The target is phosphohistidine phosphatase: MQVFIMRHGDAALDAASDSVRPLTPCGCDESRLMANWLKGQKVDIERVLVSPFLRAEQTLDVVGDCMNLPAQVDVLPELTPCGDVGLVSAYLQALANEEIGSVLVISHLPLVGYLVSELCPGETPPMFTTSAIANVTLDESGKGTFNWQMSPCNLKMAKAI

The starting antibody Fv, numbered sequentially along each of VH and VL: VH: QVQLVQSGAEVKKPGSSVKVSCKASGGTLSSYPVSWVRQAPGQGLEWMGGILPDYGVTNYAQKFQGRVTITADESTSTAYMELSSLRSEDTAVYYCARPDSFDEDNRALGIWGQGTMVTVSS VL: DIQMTQSPSTLSASVGDRVTITCRASQSVGSYLAWYQQKPGKAPKLLIYKASSLQSGVPSRFSGSGSGTEFTLTISSLQPDDFATYYCQQPAGSYWTFGGGTKVEIK

The predicted pose of the binder on its target:
């Protein structure tokens, strides 16, 4: 099973509470950049897991404007900033056992980094900038391999060359 | 400006339970994780667990799994910690705490309650 | 769980001394490290967050440094108000942990 782990885009600081901080225009643009790049990799997403926080849901909305996403979206409280990474890992293992081929996960720091480490024995938690995406392959035993990570900065620098 | 006001000291017998309350005044608990931290006499700080009140998401330190229950009531801006099967080793000051602001870079506990002394004696 | 090892456990110092307290994590916590001060009978007070950011209202003689697994709290010139116990804490993993504490005493 292919797992795409994405940190939400840049979000405004001025809001009624943390959970309702919206994406900035930059956050939208960078998430769009990442979604268009992922579409160019011919990725077919079969399931979406998203944090209930507004900035994560808005990131998903931007991605959905750029590429085809499944109608079924699982909103998971475990993907909030205080969530248990072990429960997220168990959820992904269950999807792998249901023969789901690919999953997009949209969440927050530090969880996105610790999720990579949880899935991939021996990996230290990678740093995620906003809108960055990491790819992990889960095998049938539930063991993860960390394949790559891409960020808006990496893509902007590649285009400048 | 947010203050966390905890319930009063308690004396308990071994095998009983205690439930400590933590009320926010001058602000809210919503969207802020609330942690519970204890300190036995002459000992260090020990994180017990926390809750994100909006979503009811809890995390418990492994040492307290199965004995601790953390809940929140958003309508009263109050968090609760219940510790069951009390032993003499559970004699401690119990603190609630939350961040001043919460973002992915600042998760430190800037706001603390006054502490609640729980004494477990036979 | 991420273990936090704090040293020394007790430190004797005089007013005006430079004090250094260290904290080591069993695995990387990035910059997710906080320092707290606690006086007898009082709740802990946040001094440093994000390893090196000074909390509002904390005197500039307090500073934090480090990343990953090794961290330091420094008091550049110890004042009478600084005799207390200091704790490091990681809020990085799913389970948060404190160091064992460092008691700073009058020499």
């Amino acid at each position: 099973m292919q797992v795409f782990i994405m940190r939400h885009g840049d979000a405004a600081l001025d809001a009624a509470s943390d959970s309702v901080r919206p994406l900035t225009p930059c956050g939208c643009d960078e998430s769009r950049l990442m979604a268009n790049w992922l579409k160019g990799q011919k990725v077919d997403i079969e399931r979406v897991l998203v944090s209930p926080f507004l900035r994560a849901e808005q990131t998903l909305d931007v991605v959905g404007d750029c590429m085809n996403l499944p109608a079924q979206v699982d909103v998971l409280p475990e993907l909030t900033p205080c969530g248990d990474v072990g429960l997220v890992s168990a959820y992904l293992q269950a999807l792998a056992n249901e023969e789901i081929g690919s999953v997009l996960v949209i969440s927050h720091l530090p969880l996105v980094g610790y999720l990579v480490s949880e899935l991939c024995p021996g990996e230290t938690p990678p740093m995620f900038t906003t809108s960055a995406i990491a790819n992990v392959t889960l095998d049938e035993s539930g063991k993860g391999t960390f394949n790559w990570q891409m960020s808006p900065c990496n893509l902007k620098m590649a285009k400048a060359i | 400006q947010v203050q966390l006001v905890q319930s009063g000291a308690e004396v308990k017998k071994p095998g009983s339970s205690v439930k400590v309350s933590c009320k926010a005044s001058g602000g809210t608990l919503s969207s802020y994780p609330v942690s519970w931290v204890r300190q036995a006499p002459g000992q260090g700080l020990e994180w017990m667990g926390g809750i994100l009140p909006d979503y009811g998401v809890t995390n418990y330190a492994q040492k307290f799994q199965g004995r601790v229950t953390i809940t929140a009531d958003e309508s009263t801006s109050t968090a609760y910690m219940e510790l069951s099967s009390l032993r003499s080793e559970d004699t401690a000051v119990y603190y609630c705490a939350r961040p001043d602001s919460f973002d992915e870079d600042n998760r430190a506990l800037g706001i603390w309650g006054q502490g609640t002394m729980v004494t477990v004696s036979s | 769980d991420i273990q936090m090892t704090q040293s020394p456990s007790t430190l004797s110092a005089s007013v005006g001394d430079r004090v250094t307290i260290t904290c080591r994590a069993s695995q990387s916590v990035g910059s997710y490290l906080a320092w707290y001060q606690q006086k007898p009978g009082k709740a802990p007070k946040l001094l440093i967050y994000k390893a090196s950011s000074l909390q509002s209202g904390v005197p500039s003689r307090f500073s934090g440094s480090g990343s990953g697994t090794e961290f330091t709290l420094t008091i550049s010139s110890l004042q009478p108000d600084d005799f207390a116990t200091y704790y490091c804490q990681q809020p990085a993993g799913s389970y948060w942990t404190f160091g064992g504490g460092t008691k700073v005493e009058i020499k």

All structures and binding effects described here are computed predictions rather than measurements.

Is the VH P33->Y candidate predicted to bind more strongly or more weakly than the starting design? Neither: it is about on par. Tyrosine at this CDR-H1 position rests against target C82, just as proline does, while contacts elsewhere are both gained and lost. The starting design remains the parent sequence, the best so far and the base for the next candidate.

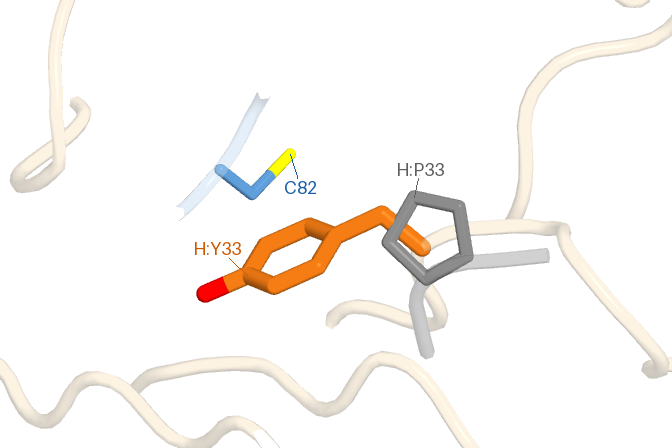
VH P33->Y beside target C82, with the old side chain in gray, the new one in orange and the target in blue. Dashes in these pictures mark polar contacts in a single prediction; the description keeps to bonds found in a majority of the models.

What is the predicted net effect on binding of VH Y55->F? A net gain. Both rings at this CDR-H2 position lie against target S19, P52 and F53. The replacement removes only a hydroxyl, so a plausible inference is that this largely nonpolar patch prefers a ring with no polar group to pull out of water. This candidate becomes the parent sequence.

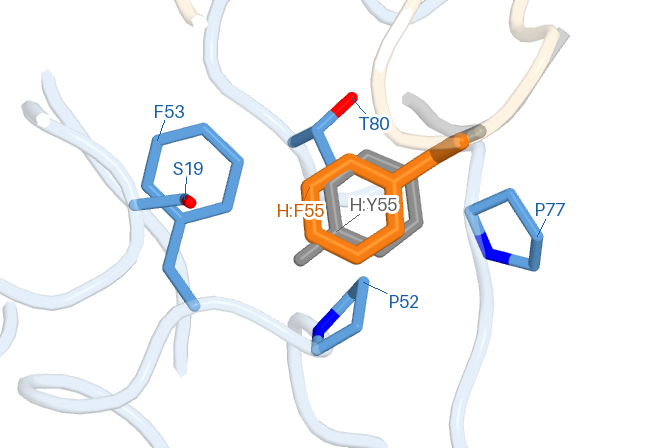
VH Y55->F among target S19, P52, F53, P77 and T80.

Does combining VH R107->Q, VL G30->L and VL P91->S enhance predicted binding? No, it reduces it. In CDR-H3, the arginine hydrogen-bonds to the backbone of target P81 and leans on target P110, whereas the glutamine finds no lasting partner. VL L30 in CDR-L1 and VL S91 in CDR-L3 only graze the target. Trading firm contacts for marginal ones may explain the loss, and the parent sequence stays.

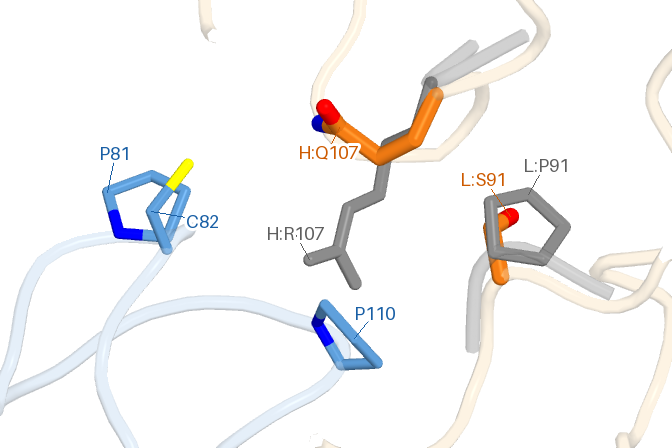
VH R107->Q and VL P91->S near target P81, C82 and P110.

Is a candidate with VH P33->Y, VH D54->E and VL G30->L a stronger or weaker binder in the predictions? Stronger. The leucine now packs against target P125, giving a nonpolar contact where glycine has no side chain to offer. VH E54 in CDR-H2 keeps the aspartate's hydrogen bond to target S19, and VH Y33 stays on target C82. No single replacement can claim the gain, and all three enter the parent sequence.

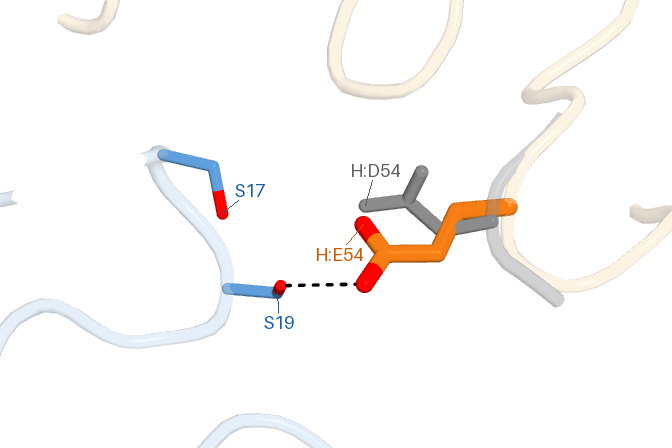
VH D54->E beside target S17 and S19.

What happens to computed binding when the parent sequence takes on VH D105->F, VL Y32->R and VL S94->Y? It suffers a large loss. VH F105 reaches target M127, and VL Y94 spreads over target C82, G83, V85 and Y114. But the serine's hydrogen bonds to the backbone of target G83 and V85 vanish, and VL R32 only brushes target P110, where the tyrosine sits snugly. VH R107 also lets go of target P81 and P110. The new packing apparently cannot make up for this, and the candidate is dropped.

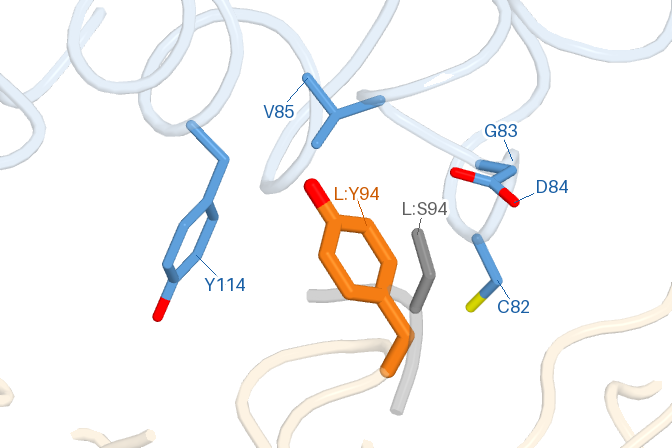
VL S94->Y with target C82, G83, D84, V85 and Y114.

Do VH F102->N, VL A92->V and VL Y95->N together improve modelled binding? No, they weaken it. VH N102 keeps the contacts with target S17 and D18 and adds a hydrogen bond to the backbone of target A15, while VL V92 gains target P110. However, VL N95 loses the tyrosine's hydrogen bond to target D84, and VH N59, VH E104 and VL S94 lose bonds to the target backbone. Those losses may outweigh the gains. The parent sequence is unchanged.

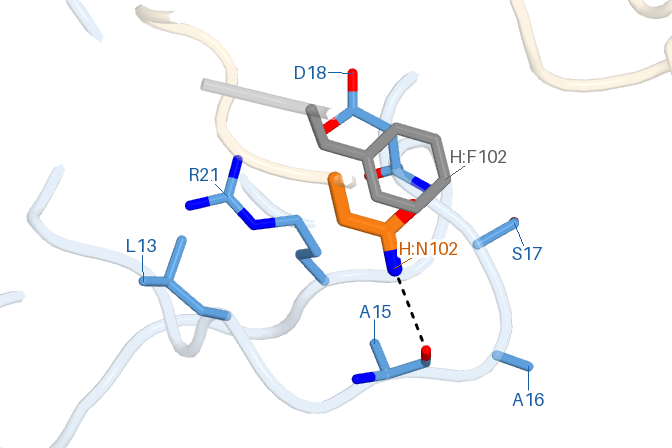
VH F102->N near target L13, A15, S17, D18 and R21.

Is the VL W96->I candidate expected to bind more strongly or more weakly than the parent sequence? Far more weakly. This CDR-L3 tryptophan only skims target C82, isoleucine makes no lasting contact, and VH N59 loses its hydrogen bond to the backbone of target C82. These contacts hardly explain so large a drop. The big ring may brace the binding loops where VH meets VL, and it stays.

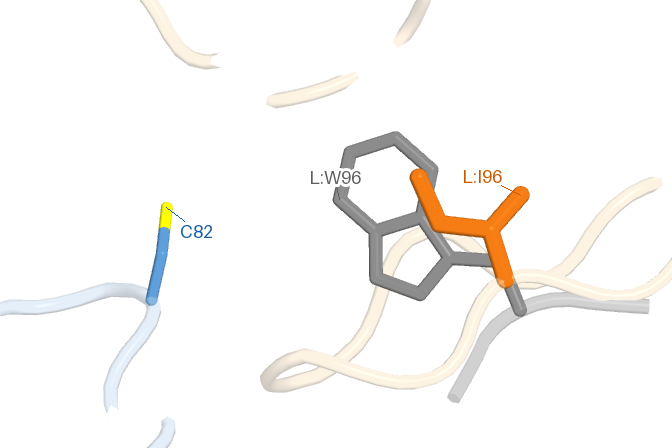
VL W96->I near target C82.

What is the net effect of VH R107->W on predicted binding? A net loss. Tryptophan covers target P81, C82 and P110 but gives up the arginine's hydrogen bond to the backbone of target P81. Aromatic rings often pair well with prolines, yet this one may be too bulky or rigid for the site. The replacement is not kept.

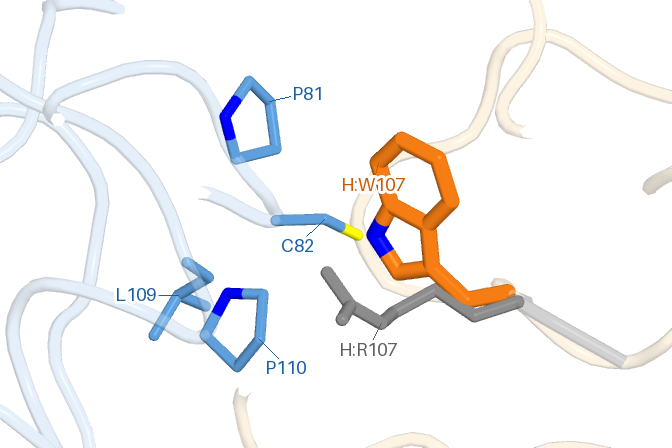
VH R107->W among target P81, C82, L109 and P110.

Does VH N59->Y enhance computed binding to the target? No, it reduces it. The CDR-H2 asparagine hydrogen-bonds to the backbone of target C82. Tyrosine instead lies along target G83 and D84 and bonds to the backbone of the latter. The compact amide seems to fit this target loop better, and the parent sequence retains it.

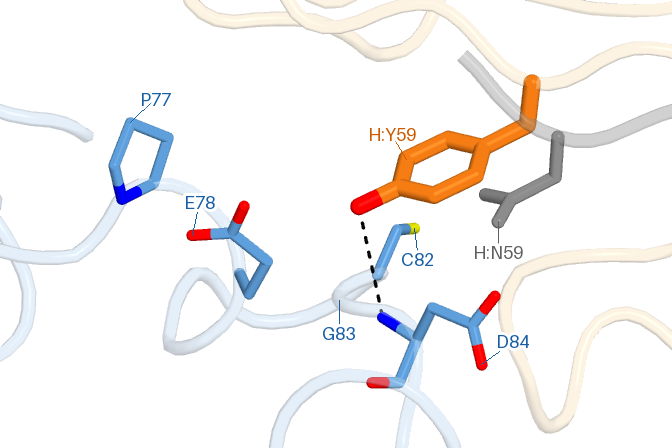
VH N59->Y with target P77, E78, C82, G83 and D84.

Do VH E104->M, VL Y32->N and VL G93->Y make a stronger or weaker predicted binder? A far weaker one. In the parent sequence, VH E104 in CDR-H3 forms a salt bridge with target R7 and hydrogen-bonds to target H8 and the backbone of target L109, while VL Y32 rests on target P110. The candidate cannot be placed reliably on the target, so its contacts are unknown. Losing the glutamate's charge is a likely cause, though the other replacements may contribute. None is carried forward.

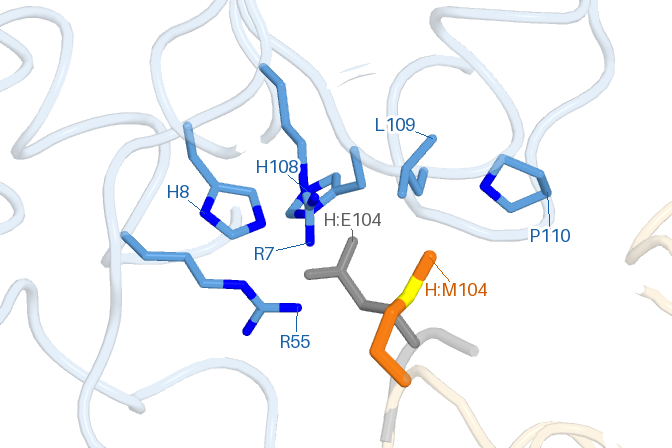
VH E104->M, with the candidate laid onto the parent sequence's pose, among target R7, H8, R55, H108, L109 and P110.

What do VH S31->T, VL S28->Q and VL A92->L do to modelled binding overall? They lower it. Each adds packing: VH T31 on target S17, VL Q28 on target P125 and VL L92 on target P110. Meanwhile, VH N59 and VL S94 lose their hydrogen bonds to the backbone of target C82 and G83, respectively. The larger side chains may nudge the antibody off that loop, and the parent sequence stands.

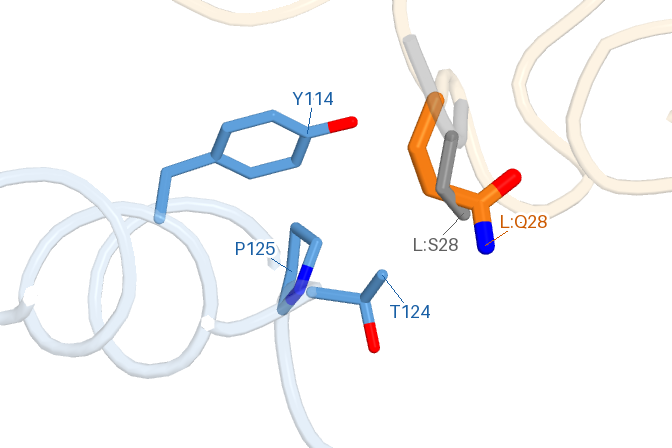
VL S28->Q beside target Y114, T124 and P125.

Does a candidate with VH F102->G, VH E104->V and VL Y32->L improve predicted binding? No, binding falls sharply. Valine cannot reproduce the glutamate's salt bridge and hydrogen bonds, and glycine gives up the ring that lies on target S17 and D18. VL L32 still meets target P110, but the antibody shifts on the target. This again suggests that VH E104 is an anchor, without isolating it. The candidate is set aside.

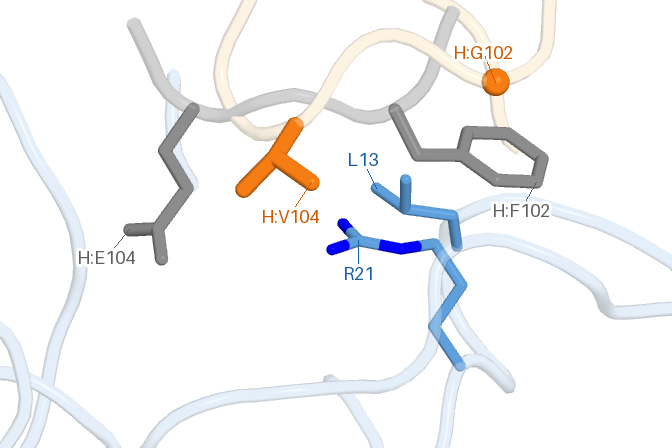
VH E104->V and VH F102->G near target L13 and R21, with the old binder laid onto the new pose.

Is the candidate with VH D105->A, VH R107->Q and VL G93->T computed to be a stronger or weaker binder? Stronger. VL T93 settles against the helix residue Y114 of the target, which glycine hardly reaches. VH A105 removes a negative charge near the nonpolar target L109, and VH Q107 trades the arginine's contacts for one with target C82. VH F102 also picks up target R21. The same glutamine appears in an earlier losing candidate, so its companions probably matter. All three replacements join the parent sequence.

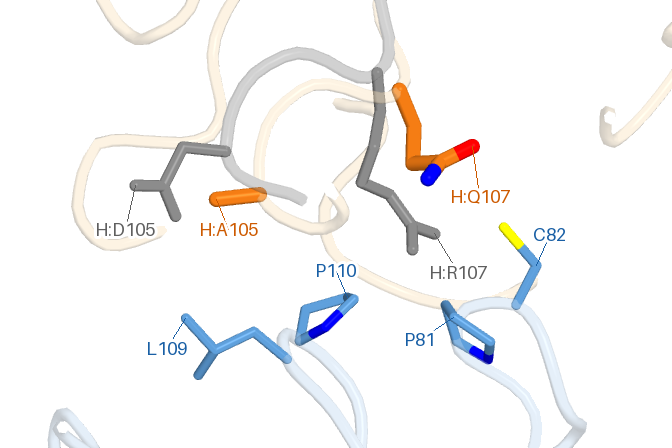
VH R107->Q and VH D105->A with target P81, C82, L109 and P110.

What is the expected net effect on binding of VH P99->K, VL Y32->F and VL Y95->R? A net gain. VL F32 holds on to target P110 but not target Y114, VL R95 loses the tyrosine's hold on target D84, and VH K99, like the proline, has no stable target contact. Elsewhere, VH L52 and VH V57 close in on target C82, and VH Q107 moves to target P110. The direct contacts do not explain the gain, which may come from the loops resettling. All three replacements are kept.

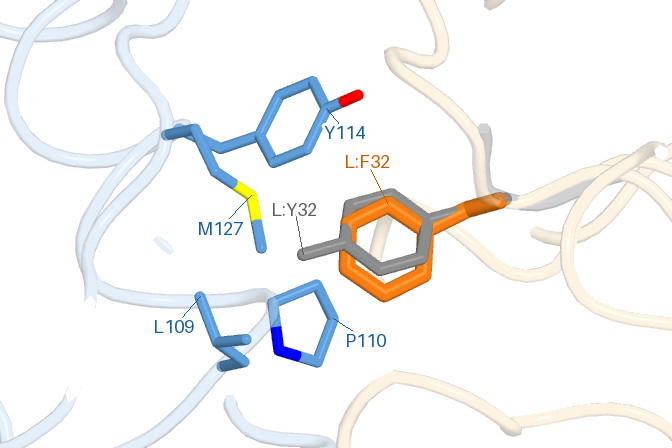
VL Y32->F near target L109, P110, Y114 and M127.

That candidate is the best overall, predicted to bind far better than the starting design: VH: QVQLVQSGAEVKKPGSSVKVSCKASGGTLSSYYVSWVRQAPGQGLEWMGGILPEFGVTNYAQKFQGRVTITADESTSTAYMELSSLRSEDTAVYYCARKDSFDEANQALGIWGQGTMVTVSS VL: DIQMTQSPSTLSASVGDRVTITCRASQSVLSFLAWYQQKPGKAPKLLIYKASSLQSGVPSRFSGSGSGTEFTLTISSLQPDDFATYYCQQPATSRWTFGGGTKVEIK

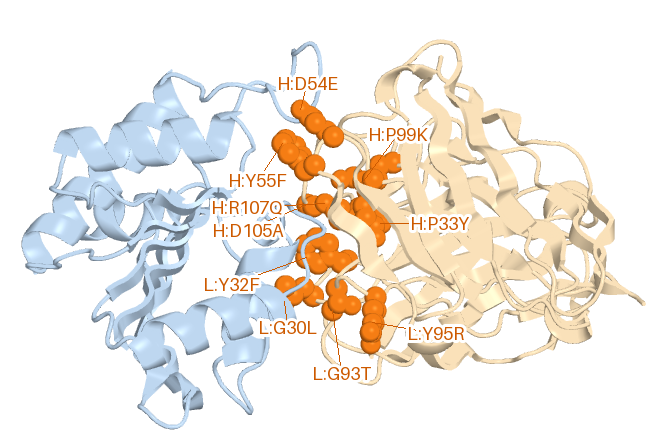
The final complex, with the target in pale blue, the binder in pale orange and side chains that differ from the start as orange spheres.

For this target, the predictions favor a glutamate at VH 104, which in the final design forms salt bridges with target R7 and R55 and hydrogen bonds with target H8 and H108. Around it, they favor well-fitted packing: VH F55 on target P52 and F53, VH F102 along target S17, D18 and R21, and an aromatic ring at VL 32 on target P110. VL L30 on target P125 and VL T93 on target Y114 fit this pattern, though each arrives with other replacements.

The target loop around C82 appears to suit nonpolar contact from VH L52 and VH V57, plus a hydrogen bond from VH N59 that many losing candidates lack. The predictions also favor keeping VL W96, however little of the target it touches. They argue against nonpolar replacements at VH 104, large rings at VH 59 or VH 107, and extra bulk at VL 92 or VL 94 that comes at the expense of hydrogen bonds to the target backbone.